Side-chain swaps in a minibinder for a Streptomyces hemerythrin domain protein

The target was a hemerythrin domain-containing protein from Streptomyces.

Target sequence: MGHPYRLRPFRILRSAAADRAAALREFSALLVAHSEVEEDEVHPALRRYQNVDGDDVEHGVHEHEEADEALLALLEVKDARSEEWEEKLEALVTAVNHHVDEEERPLLNDTRENVADGRRAELGKAFREARAKHLDADCGSVDHVRELVG

Starting minibinder sequence: MEEIRELLEEIKRILRRYGRKGLLLEAMILIKNMLLFYIALGFINIGVKEAIKEALSEAEEKIDEEEDEDERDEIVEEAIEEIEEILEEFIESQ

All structures and binding outcomes here were predicted by computer, not measured.

The first design made the swaps L41P+G42R in the starting binder, the initial baseline. Binder L41, ending helix 2, lay against target V42 and L123, while the backbone of G42, in the following loop, hydrogen-bonded to target R112. The pair was predicted to be strongly deleterious. No reliable binding pose emerged, but proline may have distorted the helix end, and the turn may have needed glycine's flexibility.

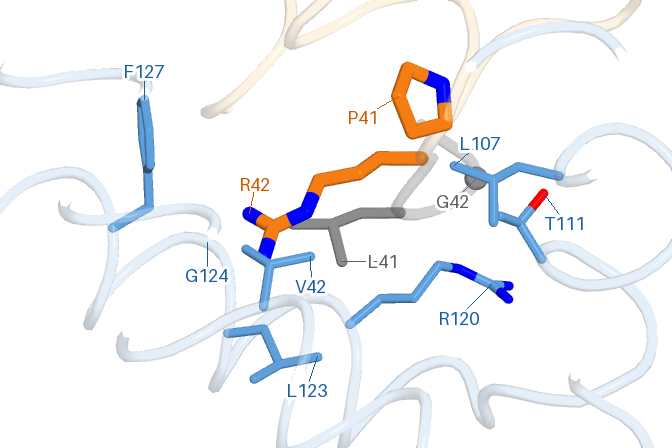
L41P+G42R laid onto the baseline pose near target V42, R120 and L123, with old side chains gray, new ones orange and target residues blue. Throughout, dashed lines are the polar contacts of just the one model drawn; the text goes by what most predictions agree on, which may be fewer bonds.

Next came I29W+L41V, both in helix 2. Binder I29 touched target F27 and V93, and L41 touched target V42 and L123. This design was predicted to bind worse and could not be placed with confidence. Tryptophan may have been too bulky, or valine too short.

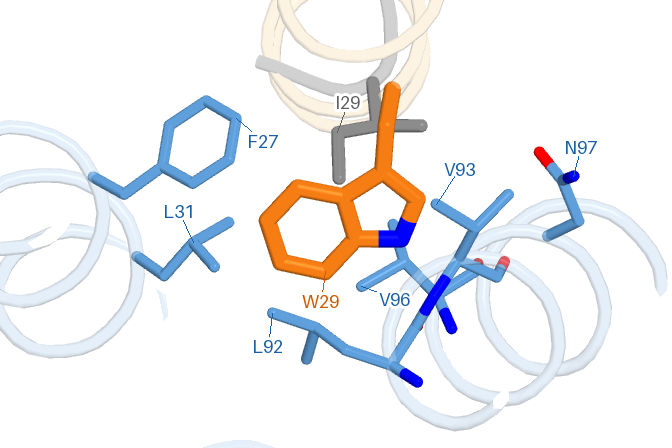
I29W laid onto the baseline pose, among target F27, V93 and V96.

G42E+R72F replaced the loop glycine that bonded to target R112 and a helix 4 arginine lying against the like-charged target R14. The swaps were predicted to weaken binding, and the pose was uncertain. Any relief of charge repulsion was perhaps outweighed by losing the glycine.

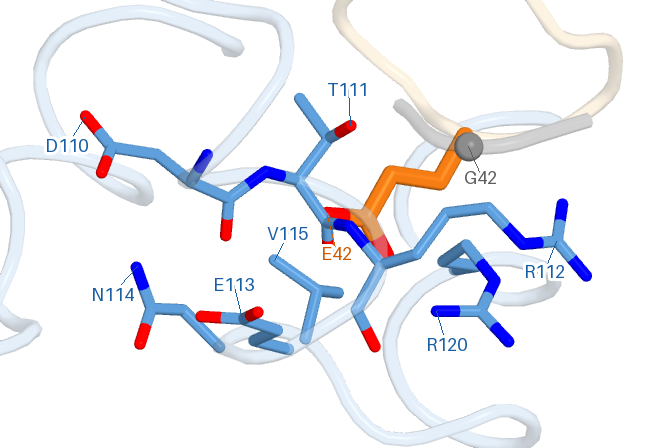
G42E laid onto the baseline pose, near target R112 and R120.

E26M changed a helix 2 glutamate that formed a salt bridge with target R11 and rested on target F27 and L89. It was predicted to be beneficial and became the baseline. Methionine gave up the salt bridge, kept target F27 and L89, and added target L24 and W85. A flexible nonpolar chain probably suited this greasy patch better than a charge, which is costly to pull out of water.

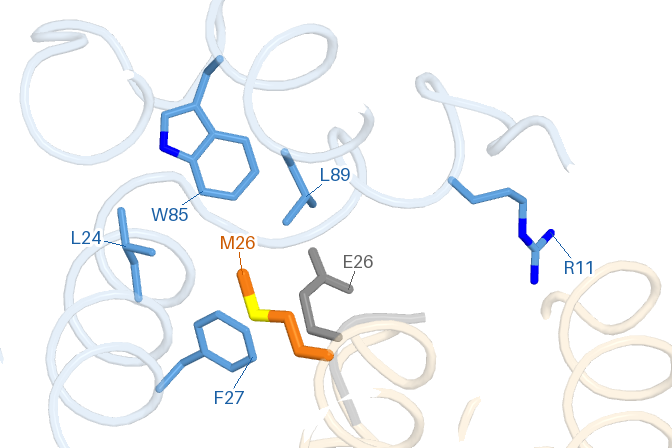
E26M with target R11, L24, F27, W85 and L89.

I29L+F37W altered two more helix 2 residues. Binder I29 now met target F27, V93 and V96, and F37 met target H34, E38 and F127. The design was predicted to bind worse. Yet both new residues kept those partners, and tryptophan added target V42 and a hydrogen bond to target H34. Binder L36 and A40 lost contact with target E103 and L107, respectively, so local gains may have cost fit nearby.

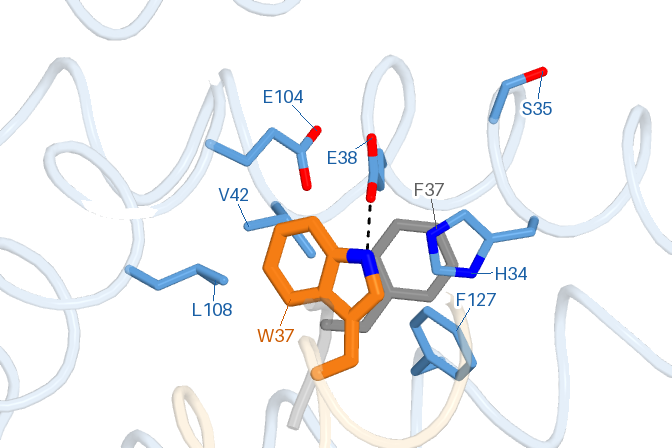
F37W with target H34, E38, V42 and F127.

In L30A+D64N, the old helix 2 leucine lay on target F27 and L30, and the old helix 3 aspartate made a salt bridge with target R11. The combination was predicted to be deleterious. Alanine reached only target F27, and asparagine merely grazed target R8 and R11. Reduced packing, the lost charge pair, or both could have been responsible.

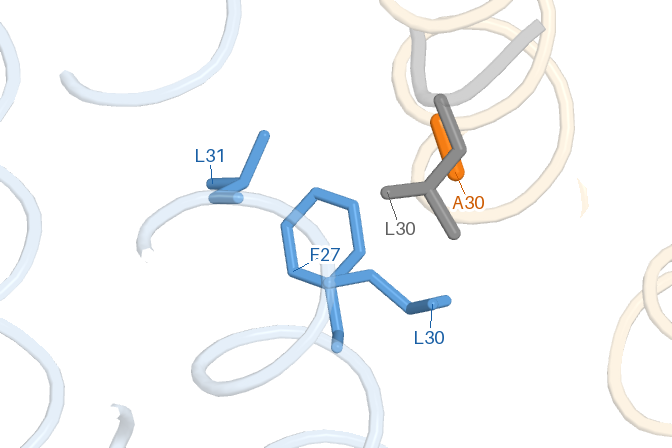
Binder swap L30A with target F27, L30 and L31.

I29G+N33I involved neighboring turns of helix 2, where I29 contacted target F27, V93 and V96, and N33 hydrogen-bonded to target H34. Binding was predicted to weaken. Glycine held no stable contact, while the new isoleucine leaned on target H34 and V96 without the hydrogen bond. That packing apparently could not repay the losses, and glycine also tends to loosen helices.

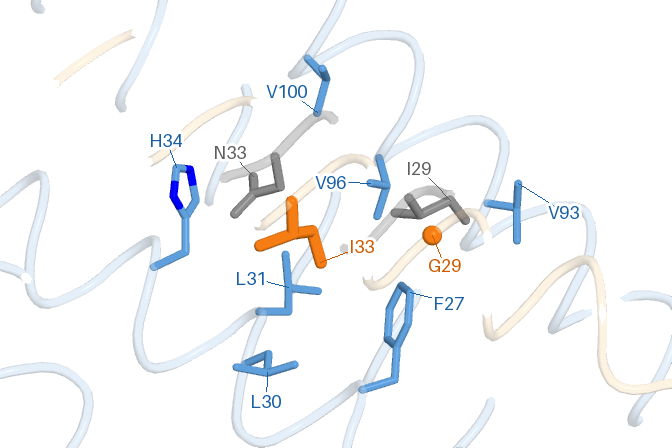
I29G+N33I with target F27, H34, V93 and V96.

G42V changed only the loop glycine, which in this baseline just brushed target R120. It was predicted to be deleterious. Valine scarcely reached target R120 and G124, the binder shifted, and its L36 lost target E103 and E104. As with arginine and glutamate here, a side chain may have interfered with a turn that glycine made easily.

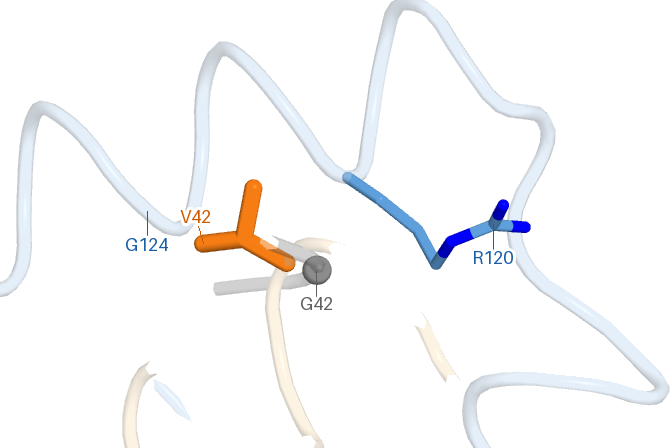
G42V near target R120 and G124, with the old binder laid onto the new pose.

Y18M+L25K followed. Binder Y18, in helix 1, touched target A23 and hydrogen-bonded to the backbone of target F27, while L25, in helix 2, had no consistent partner. The pair was predicted to strengthen binding and joined E26M in the baseline. In a shifted pose, M18 lay against target E26 and F27, and K25 skimmed target V93. Methionine may have fitted more easily than the rigid ring, but contacts were lost elsewhere and the cause remained unclear.

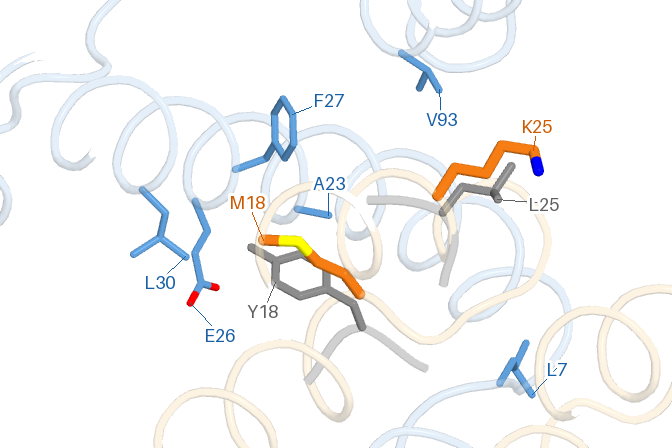
Y18M+L25K with target A23, E26, F27 and V93.

R17V+F37N replaced a helix 1 arginine salt-bridged to target E26 and the helix 2 ring touching target H34, V42 and F127. The design was predicted to be neutral and was not kept. Valine still touched target E26, and asparagine met target E38 and V42. Binder M34 and Y38 picked up target H34 and F127, respectively, perhaps covering for the missing ring.

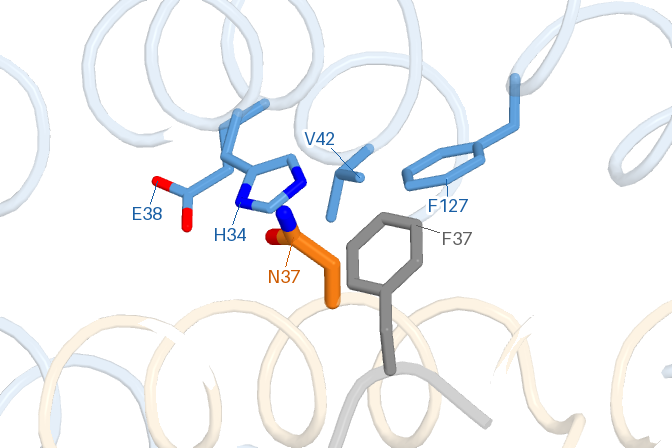
F37N with target H34, E38, V42 and F127.

L36V+L41H exchanged two helix 2 leucines, the first contacting target V100, E104 and L108, the second target L123. The result was predicted to bind worse. Valine lost target L108, while histidine touched target V42 and L123 and made a backbone hydrogen bond to target R120. Contacts also appeared elsewhere, so the cost may have lain in valine's poorer helix formation or in placing polar histidine against nonpolar residues.

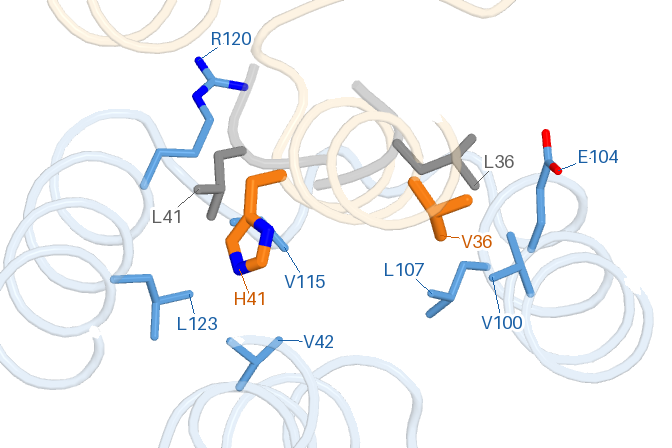
L36V+L41H with target V42, V100, E104, R120 and L123.

In E3A+M26S, the helix 1 glutamate had only a glancing contact with target R128, whereas the methionine sat among target L24, F27, W85 and L89. These swaps were predicted to weaken binding greatly, leaving no dependable pose. Small, polar serine probably left the hydrophobic patch uncovered, though E3A may have contributed.

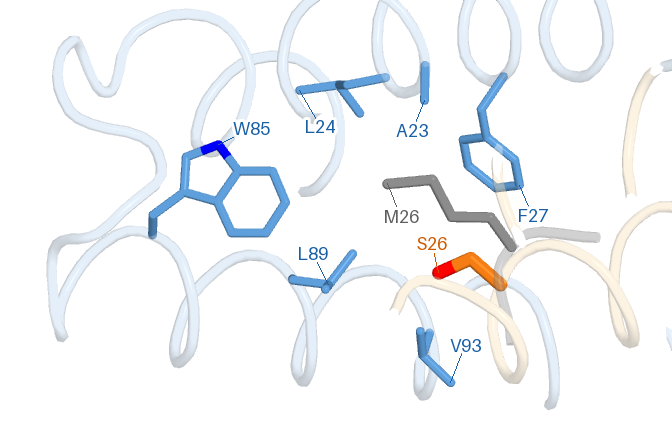
M26S with target L24, F27, W85 and L89.

E6I+E10R changed two helix 1 glutamates, salt-bridged to target R128 and R131, respectively. The design was predicted to bind far worse, and its placement was unreliable. The likely reason was electrostatic: both bridges were removed, and a positive charge was introduced opposite target R131.

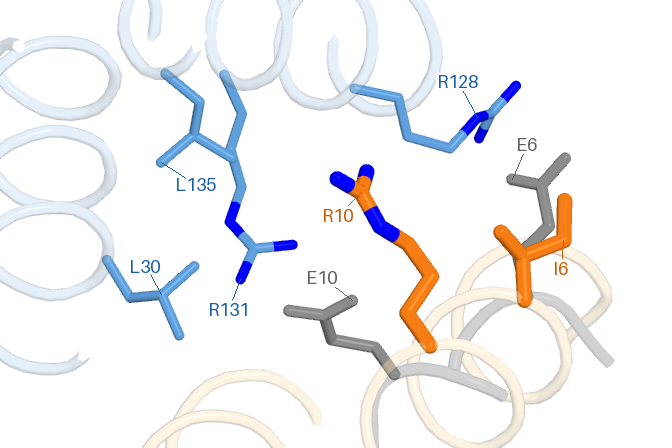
E6I+E10R laid onto the baseline pose, near target R128 and R131.

R17I+N33Q swapped the arginine paired with target E26 and the asparagine now resting on target H34. Together they were predicted to be beneficial, and both entered the baseline. Isoleucine stayed against target E26, and glutamine kept target H34 while extending to target V100. The longer polar chain may have helped, and the earlier neutral design containing R17V also suggested that this salt bridge was dispensable.

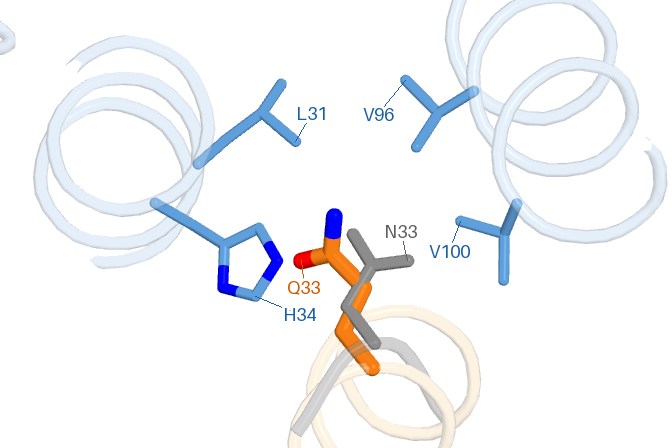
N33Q with target H34 and V100.

G22E+L41M changed two lightly engaged residues. Binder G22, in the loop before helix 2, grazed target L89, and L41 now only brushed target R120 and G124. The design was predicted to bind better and became the baseline. Glutamate formed a salt bridge with target R20, and methionine settled against target R120, L123 and G124. Binder E3 also gained a salt bridge to target R128, and Q33 a hydrogen bond to target E104. Either the added charge or methionine's reach could have driven the gain.

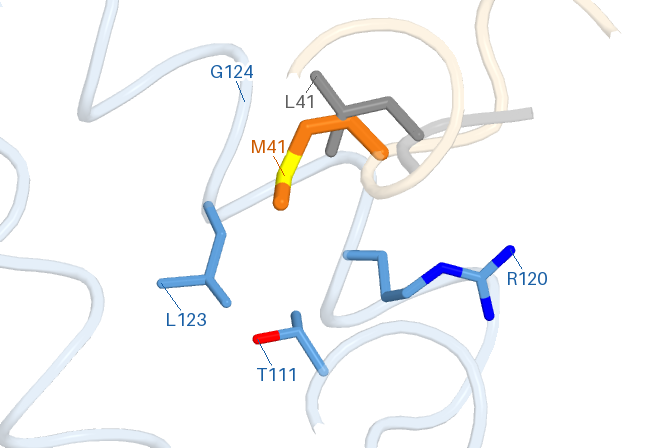
L41M with target R120, L123 and G124.

That design was the best overall. It carried R17I+Y18M+G22E+L25K+E26M+N33Q+L41M and was predicted to bind far better than the start, with a confidently modelled interface.

Final sequence: MEEIRELLEEIKRILRIMGRKELLKMAMILIKQMLLFYIAMGFINIGVKEAIKEALSEAEEKIDEEEDEDERDEIVEEAIEEIEEILEEFIESQ

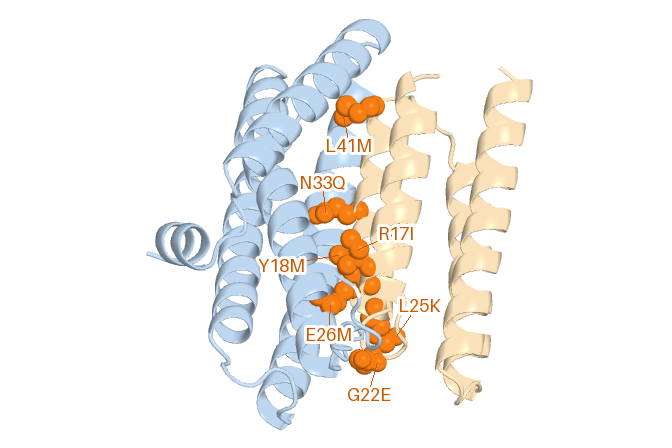
The whole final complex, with the target pale blue, the binder pale orange and side chains that differ from the start as orange spheres.

The predictions favored a nonpolar face on binder helix 2, with M26, I29 and L30 covering target L24, F27, L30, L89, V93 and V96. Methionine at binder position 26 was the only gain isolated by a single swap. Further along, the favored binder had glutamine at 33 beside target H34 and E104, leucine at 36, and methionine at 41 against target R120, L123 and G124. Binder F37 covered target H34 and F127, although asparagine was tolerated there in one pair. On helix 1, nonpolar I17 and M18 lay over target A23, E26 and F27.

Around this core, the predictions favored acidic residues facing the target's arginines: binder E3 and E6 at target R128, E10 at target R131, and E22 at target R20. They disfavored removing the charge pairs at binder positions 6 and 10 together, and every replacement tried for G42. Designs with serine at 26, alanine at 30, valine at 36, tryptophan at 37, tryptophan, leucine or glycine at 29, or proline, valine or histidine at 41 were also predicted to bind worse, though each of those swaps came paired with another and could not be blamed alone.